Side-chain edits in a minibinder against bacterial glutamyl-Q tRNA(Asp) synthetase

The target was bacterial glutamyl-Q tRNA(Asp) synthetase: MYIGRFAPSPTGPLHFGSLVAALASWLDARRHGGRWLLRIEDLDPPREVPGAADAILRTLEAFGLSWDGPVLYQSSRLETYWAALDELRAAGHAYDCGCTRREIAEAGQPGLDGPVYPGTCRAGLPPGKAPRAVRLRTEAGEITFTDRMQGPIRQDVAREVGDFVIRRADGYFAYQLAVVVDDAFQGITHVVRGADLLDSTPRQILLQRLLGLPTPAYLHHRLVLTPEGEKLSKQTHAPAVDDTNPVPTLIRALEFLGEPVPRPADVRSPEEILDHALNKTSP

The starting binder was a 68-residue miniprotein: RKLTFEEFRDYLKENGYEEADNERYVKYIYDFLLEEDDIISFEEFKEFMRLIRKYTSNGSLSSFYRGI

Co-folded model of the target and the binder:
Amino acid sequence: MYIGRFAPSPTGPLHFGSLVAALASWLDARRHGGRWLLRIEDLDPPREVPGAADAILRTLEAFGLSWDGPVLYQSSRLETYWAALDELRAAGHAYDCGCTRREIAEAGQPGLDGPVYPGTCRAGLPPGKAPRAVRLRTEAGEITFTDRMQGPIRQDVAREVGDFVIRRADGYFAYQLAVVVDDAFQGITHVVRGADLLDSTPRQILLQRLLGLPTPAYLHHRLVLTPEGEKLSKQTHAPAVDDTNPVPTLIRALEFLGEPVPRPADVRSPEEILDHALNKTSP
Amino acid sequence: RKLTFEEFRDYLKENGYEEADNERYVKYIYDFLLEEDDIISFEEFKEFMRLIRKYTSNGSLSSFYRGI
């Protein structure tokens, strides 16, 4: 059975880019006769906005993007992330790091996602350092997969990213760990998401292997960009989508994805628009 | 001399960092810089920001802090 999901962080209401991600994953799941699950990734309280999770749910409902089963909130699952971290540590795949971000920035070589950690704490905490973060011990070697849209992907995680954080110095669990654990917990078979997460995928596959978890199929769709070529996001001041008038916005999202669109005069609801897209691709 | 919260916030605004609009999060980062990253002066802060410039694409400081 196809089991897909949408997994937003509750840092603000949905904007057009995040609506496109929701729509892309929803369409792929429904075309396979599958389930589409919802997970609120509320593991970063300093960035979270009160009421954002509820606003996201209301927007999905307004756009006709119904989900299956209960909504999973990652804030309720900390014991599970502790267990995964303990498993990695017991198997020798994780270690304590006492470095400050300044020390890492000064000593690290450039990498795909920040400085490649120089390895200062790999053999144990140096004298006088207290544990701050927990890092995954990476090893040389390529991780490969074939993305359903981007084709073959290759990355040597150790060389291009380094020993990445799985628990942050401020005590919050890293996205890379939590997404892997919960995709497995929810039985996710297919991950459809924006191309901004393509480079994270080999780290997630490494974690899946080290934890003995299944690897889902991946599809990374193109990003919505500003006219200047930047990712459309809350960070580029993208406005929230309008829940009170979803039809034009949903049509724009289908056009962006290259999906069949009905004539506006022929539809009155998001559900009719979504049904049109499903019927035209599944004759 | 010690980096003030106002100097930190104003630097983020003047340099186009998106976080500048979220005062609660700006305060969180400021407190973290003073106590966890051992950055205590405006000169130390400017040097640190210069070192991480290549990793704070499009003015996103939070991506850097969440990743390392």
């Amino acid at each position: 059975m196809y089991i897909g999901r949408f997994a937003p962080s509750p840092t603000g209401p949905l904007h057009f880019g995040s609506l496109v991600a929701a729509l892309a994953s929803w369409l792929d799941a429904r075309r396979h006769g599958g389930r589409w699950l919802l997970r609120i990734e509320d593991l970063d309280p300093p960035r979270e906005v009160p009421g954002a999770a509820d606003a996201i749910l209301r927007t999905l409902e307004a756009f006709g993007l119904s989900w299956d089963g209960p909504v999973l909130y990652q804030s309720s699952r900390l014991e599970t992330y502790w267990a995964a971290l303990d498993e990695l540590r017991a198997a020798g795949h994780a270690y304590d790091c006492g470095c400050t971000r300044r020390e890492i920035a000064e000593a690290g070589q450039p990498g795909l996602d920040g400085p490649v950690y120089p390895g200062t704490c790999r053999a144990g905490l140096p004298p006088g350092k207290a544990p701050r973060a927990v890092r995954l011990r990476t090893e040389a070697g390529e991780i490969t997969f074939t993305d359903r849209m981007q084709g073959p992907i290759r990355q040597d995680v150790a060389r291009e990213v380094g020993d990445f954080v799985i628990r942050r110095a401020d005590g919050y669990f890293a996205y890379q760990l939590a997404v892997v654990v919960d995709d497995a917990f929810q039985g996710i078979t297919h991950v459809v998401r924006g191309a901004d997460l393509l480079d994270s995928t080999p780290r997630q596959i490494l974690l899946q292997r080290l934890l003995g978890l299944p690897t889902p199929a991946y599809l990374h769709h193109r990003l919505v960009l500003t006219p200047e070529g930047e990712k459309l996001s809350k960070q580029t001041h993208a406005p929230a989508v309008d829940d009170t008038n979803p039809v034009p916005t949903l049509i724009r999202a289908l056009e962006f994805l290259g999906e069949p669109v009905p004539r506006p005069a022929d539809v009155r609801s998001p559900e009719e628009i979504l049904d049109h897209a499903l019927n035209k691709t599944s004759p | 001399r010690k980096l003030t919260f106002e100097e930190f916030r104003d630097y983020l605004k003047e340099n186009g960092y998106e976080e500048a609009d979220n005062e609660r999060y700006v305060k969180y980062i400021y407190d973290f810089l003073l106590e966890e990253d051992d950055i205590i002066s405006f000169e130390e802060f400017k040097e640190f920001m210069r070192l991480i410039r290549k990793y704070t694409s499009n003015g996103s400081l939070s991506s850097f802090y969440r990743g390392i």

Every structure and binding outcome described here was predicted by computation rather than measured.

1. The first variant changed binder phenylalanine 32 to glutamate and arginine 66 to tyrosine, and was predicted to bind better. Glu32, in helix 2, formed a salt bridge with target Arg101. In helix 4, Tyr66 removed a positive charge from beside target Arg47, kept the packing on Arg47 and Arg168, and hydrogen-bonded to Asp44. Either edit may have suited this arginine-rich surface, and both were carried forward in the new incumbent.

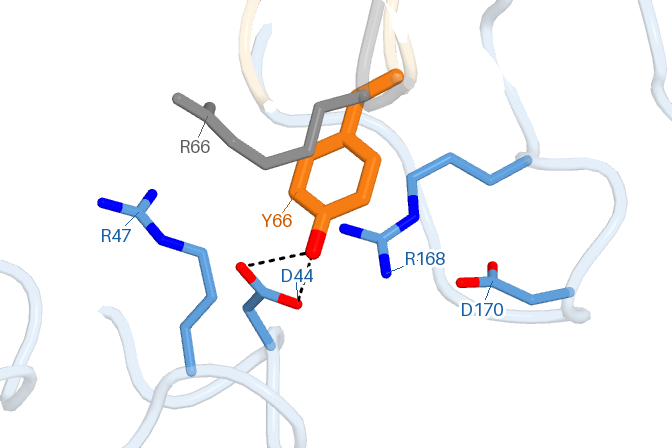
Arginine 66 to tyrosine, with the old side chain gray, the new one orange, and target Asp44, Arg47, Arg168 and Asp170 blue. Each close-up shows one of several predicted models, with close polar atoms joined by dashes; the text counts only contacts that most of the models share.

2. Changing asparagine 22 to glutamate and glutamate 44 to arginine was expected to reduce affinity sharply. In the incumbent, loop residue Asn22 only grazed target Arg47, whereas Glu44 in helix 3 paired with target Arg102. Charge reversal there was a plausible cause, but the complex could not be modelled reliably.

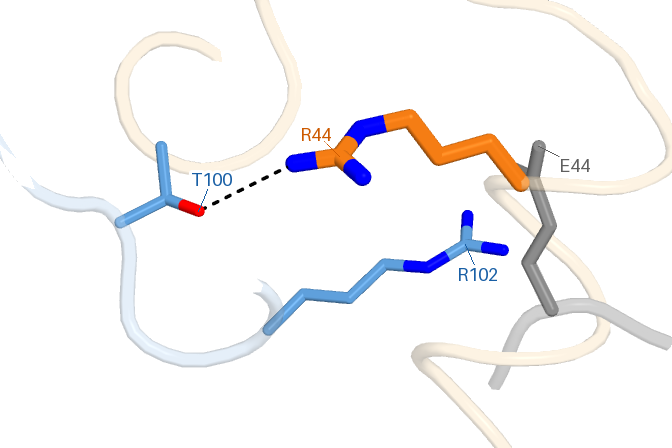
Glutamate 44 to arginine, beside target Thr100 and Arg102.

3. Two helix 3 edits, phenylalanine 48 to tyrosine and tyrosine 55 to tryptophan, left predicted binding about the same. The larger Trp55 reached target Pro110 and hydrogen-bonded to the Gly111 backbone, while Tyr48 kept contact with target Arg102 but lost Arg101 and Ala105. A gain and a loss may have cancelled, and the incumbent stood.

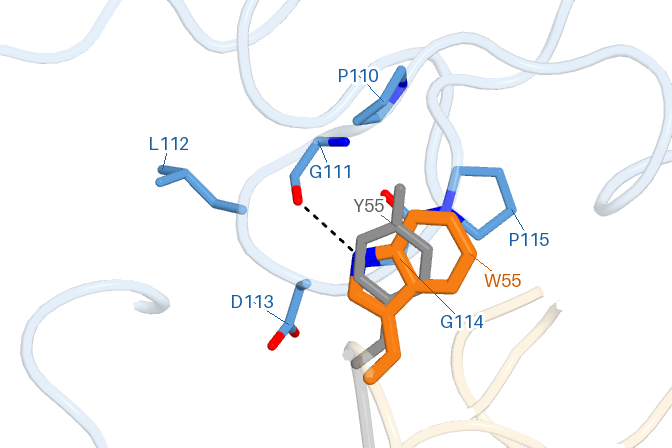
Tyrosine 55 to tryptophan, with the target loop from Pro110 to Pro115.

4. With aspartate 21 changed to serine and serine 62 to glutamine, the variant was predicted to bind worse. Ser21 lacked the aspartate's hydrogen bond to target His237. Gln62 gained one to target Arg47, but binder Glu18 lost its salt bridge to that arginine, so the new bond apparently did not repay the losses.

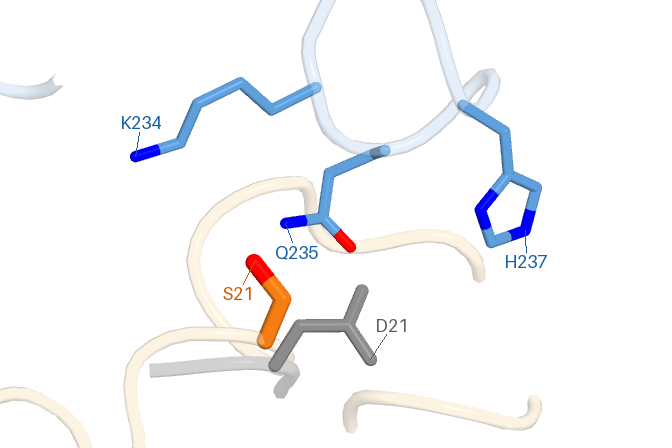
Aspartate 21 to serine, near target Lys234, Gln235 and His237.

5. Tyrosine 66 to glutamate, paired with isoleucine 68 to valine, made little difference to expected affinity, and neither was kept. Glu66 formed salt bridges with target Arg47 and Arg168 but lay close to Asp44, where repulsion may have offset the attraction. The terminal Val68 preserved the isoleucine's contacts and added target Pro115.

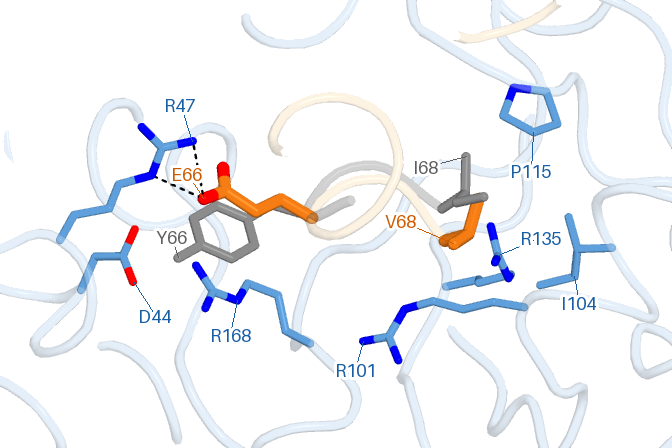
Tyrosine 66 to glutamate and isoleucine 68 to valine, among target residues including Asp44, Arg47, Arg101 and Arg168.

6. A variant taking glutamate 32 to serine and tyrosine 66 to tryptophan was predicted to bind about as well as the incumbent, which remained. Ser32 gave up the salt bridge to target Arg101, and Trp66 exchanged target Asp44 and Arg47 for Arg101 and Asp170 while staying on Arg168. The bridge was perhaps dispensable, or the new packing compensated.

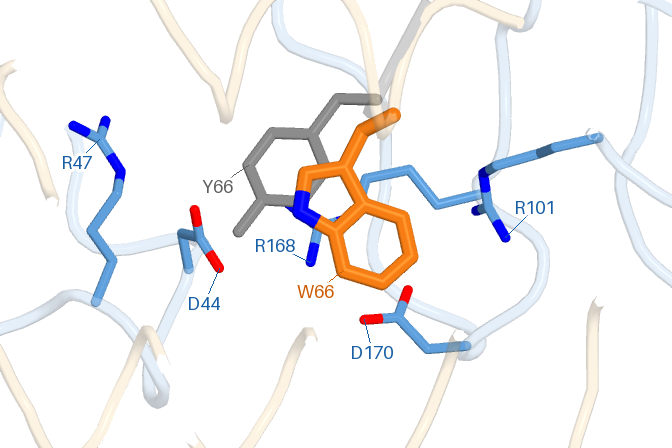
Tyrosine 66 to tryptophan, with target Asp44, Arg47, Arg101, Arg168 and Asp170.

7. Editing glutamate 32 to leucine and leucine 51 to alanine left expected affinity essentially unchanged, and the pair was dropped. Ala51 no longer reached Ala105 and Glu106 on the target helix. Leu32 could not pair with target Arg101, but binder Glu36 took over that salt bridge, possibly cushioning the loss.

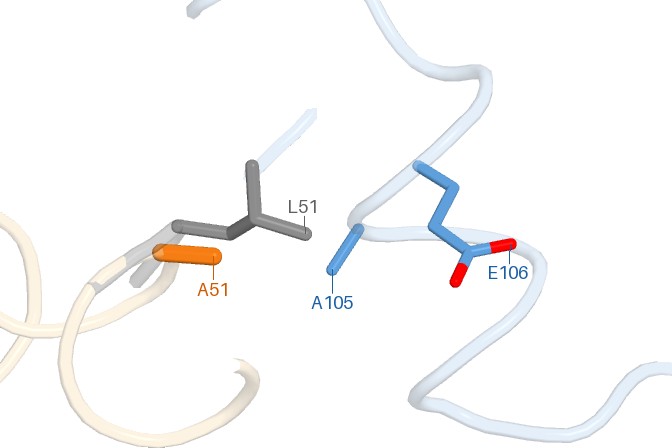
Leucine 51 to alanine, facing target Ala105 and Glu106.

8. Glutamate 18 to aspartate, together with arginine 24 to glutamate, was expected to reduce affinity. From helix 2, Arg24 had donated hydrogen bonds to the target backbone at Pro45, Pro46 and Glu48, which a carboxylate cannot do. The shorter Asp18 also lost the salt bridge to target Arg47, so either edit could have contributed.

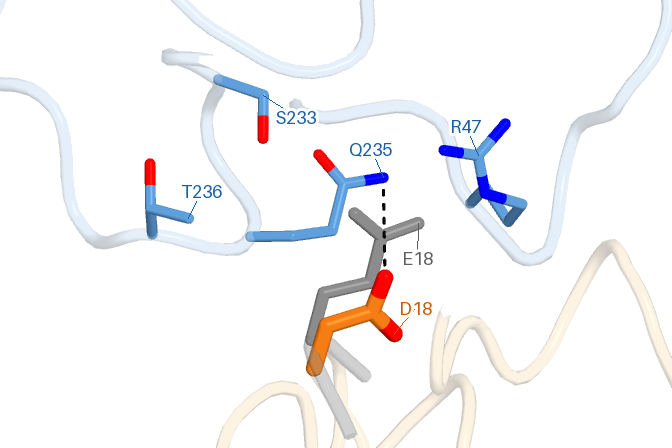
Glutamate 18 to aspartate, with target Arg47, Ser233, Gln235 and Thr236.

9. When phenylalanine 48 was changed to lysine and glycine 67 to valine, the variant was predicted to bind far worse. No trustworthy bound arrangement emerged. Phe48 had rested against target Arg101, Arg102 and Ala105, where lysine would probably be repelled, while valine may have crowded the space near target Arg135 and Val165.

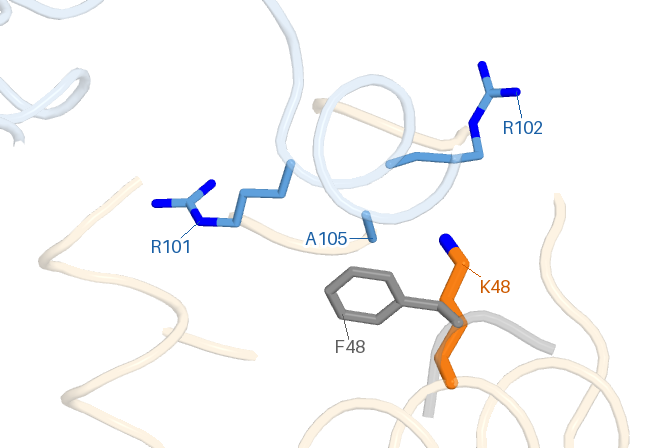
Phenylalanine 48 to lysine, beside target Arg101, Arg102 and Ala105.

10. Combining aspartate 21 to leucine with glutamate 44 to arginine was expected to reduce affinity greatly. Leu21 touched target His237 but could not hydrogen-bond to it. Arg44 found a salt bridge with target Glu106, yet placed a positive charge beside Arg102. This echoed variant 2, although neither variant isolated the charge reversal.

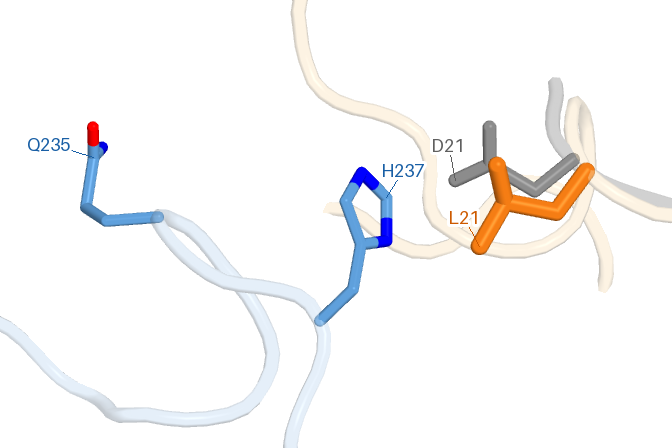
Aspartate 21 to leucine, near target Gln235 and His237.

11. The next variant changed tyrosine 28 to valine and lysine 54 to methionine, and was predicted to bind much worse. Tyr28, in helix 2, had lain against target Pro46 and Asp170 and hydrogen-bonded to the latter; the small valine merely brushed Pro46. Since Lys54 had scarcely reached target Pro110, losing the tyrosine seemed the likelier cause.

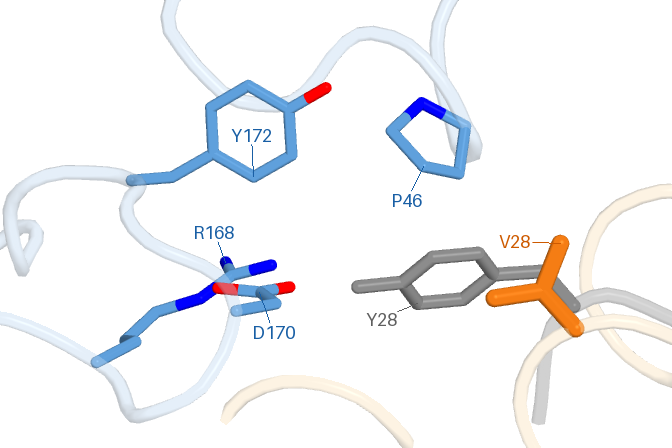
Tyrosine 28 to valine, with target Pro46, Arg168, Asp170 and Tyr172.

12. Glutamate 18 to serine and arginine 24 to isoleucine gave a variant predicted to bind worse. Ser18 traded the salt bridge with target Arg47 for a hydrogen bond to the Gln235 backbone, and Ile24 made no lasting contact. As in variant 8, the loss of the arginine's bonds to the target backbone may have mattered.

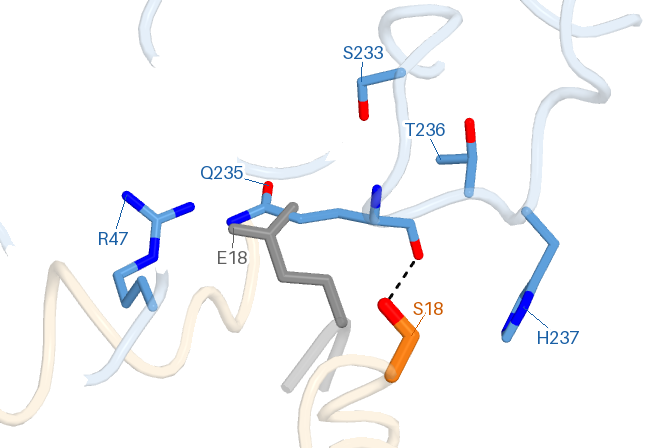
Glutamate 18 to serine, near target residues including Arg47, Gln235 and His237.

13. Changing lysine 54 to tyrosine and tyrosine 66 to isoleucine was expected to reduce affinity. Tyr54 settled against target Pro110, but Ile66 retained only target Arg168, losing Asp44 and Arg47. Binder Glu18 also parted from Arg47, and these losses may have outweighed the added packing.

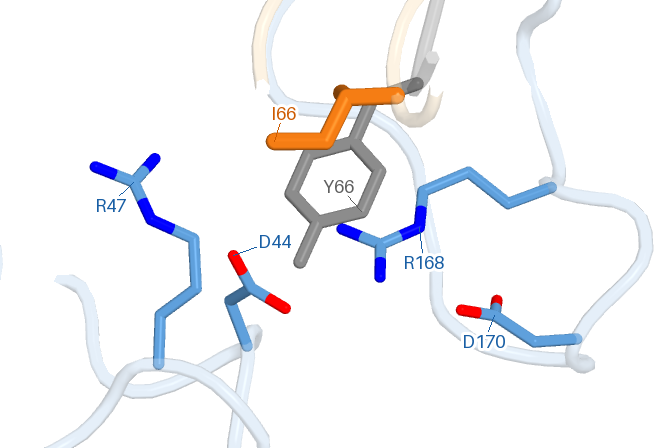
Tyrosine 66 to isoleucine, with target Asp44, Arg47, Arg168 and Asp170.

14. Tyrosine 55 to tryptophan, combined with tyrosine 65 to tryptophan, was expected to enhance affinity. Trp55 kept the contacts with target Asp113, Gly114 and Pro115, adding Pro110 and a hydrogen bond to the Gly111 backbone. Trp65 met target Arg101 as the tyrosine had, so its contacts explained little, while binder Glu36 gained bonds to that arginine. Trp55 had brought no net gain alongside Tyr48 in variant 3, and neither edit could be credited alone. Both entered the new incumbent.

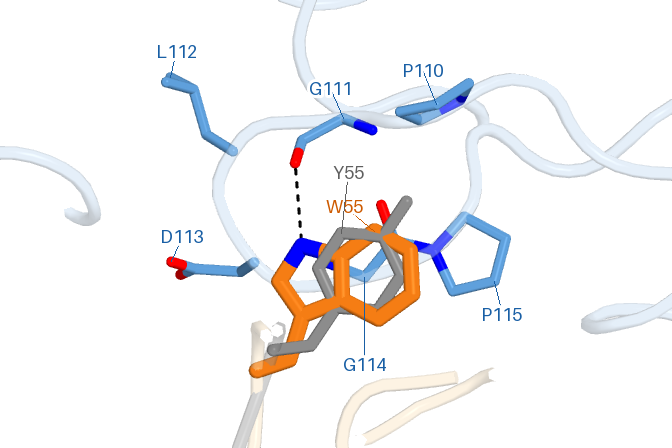
Tyrosine 55 to tryptophan, alongside target residues Pro110 through Pro115.

15. With tyrosine 28 changed to histidine and isoleucine 68 to alanine, the variant was predicted to bind worse than this incumbent. His28 preserved the contacts with target Pro46 and Asp170, including the hydrogen bond. Ala68 kept its backbone bond to target Arg135 but lost the packing on Arg101, a possible cause, as was the broken salt bridge between binder Asp37 and target Arg102.

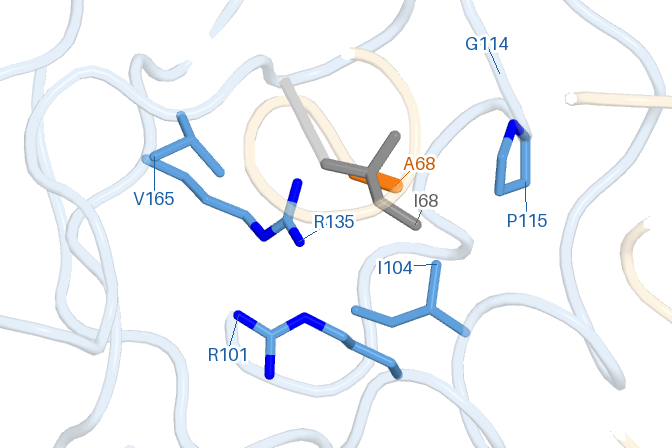
Isoleucine 68 to alanine, among target residues including Arg101, Pro115 and Arg135.

16. Aspartate 21 to leucine, together with tyrosine 28 to phenylalanine, was expected to reduce affinity severely. Both new side chains kept their packing, but Leu21 lost the hydrogen bond to target His237 and Phe28 the one to target Asp170. Shape alone seemed insufficient, although the cost could not be divided between the edits.

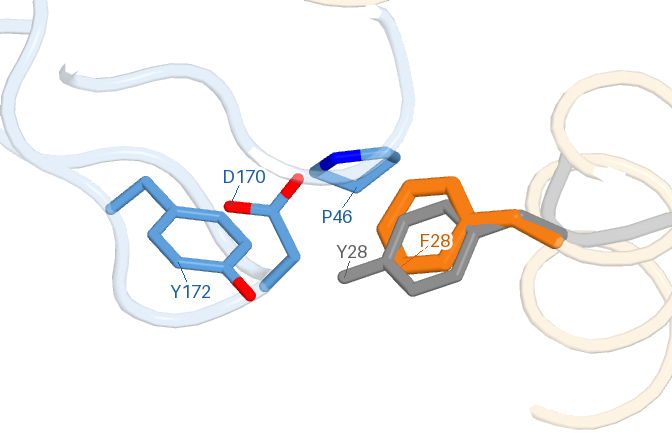
Tyrosine 28 to phenylalanine, beside target Pro46, Asp170 and Tyr172.

The best design was variant 14, which carried Glu32, Trp55, Trp65 and Tyr66 and was predicted to bind far better than the starting binder: RKLTFEEFRDYLKENGYEEADNERYVKYIYDELLEEDDIISFEEFKEFMRLIRKWTSNGSLSSFWYGI

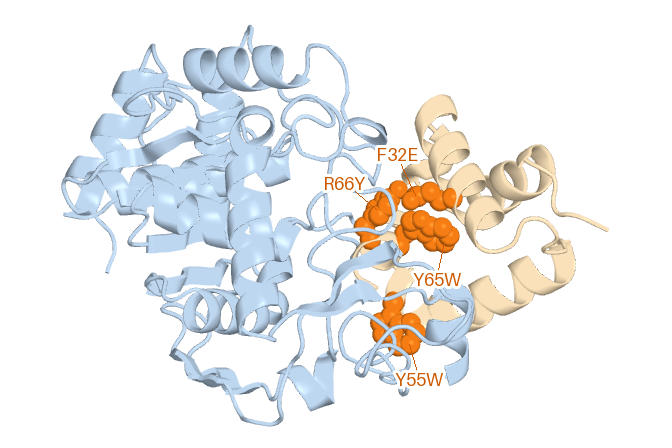
The final complex, with the target pale blue, the binder pale orange and the side chains that differ from the start as orange spheres.

Overall, the predictions favored acidic and aromatic side chains against the target's arginines. Binder Glu36, Asp37, Phe48, Trp65 and Ile68 gathered around target Arg101 and Arg102, while Trp55 spread over the target loop from Pro110 to Pro115. Elsewhere they favored hydrogen-bonding groups: Tyr28 for target Asp170, Asp21 for target His237, and Arg24 for the target backbone around Pro46. Binder positions 32 and 51 appeared tolerant, and position 66 accepted tyrosine, tryptophan or glutamate. Indeed, in the final model Glu32 lay near target Asp170 without its salt bridge, and Tyr66 rested only on target Arg168.

Because edits came in pairs, these preferences remained inferences. The predictions argued against positive charge at binder positions 44, 48 and 66, against removing the hydrogen-bonding groups at 21, 24 and 28, and, more tentatively, against isoleucine at 66 or alanine at 68.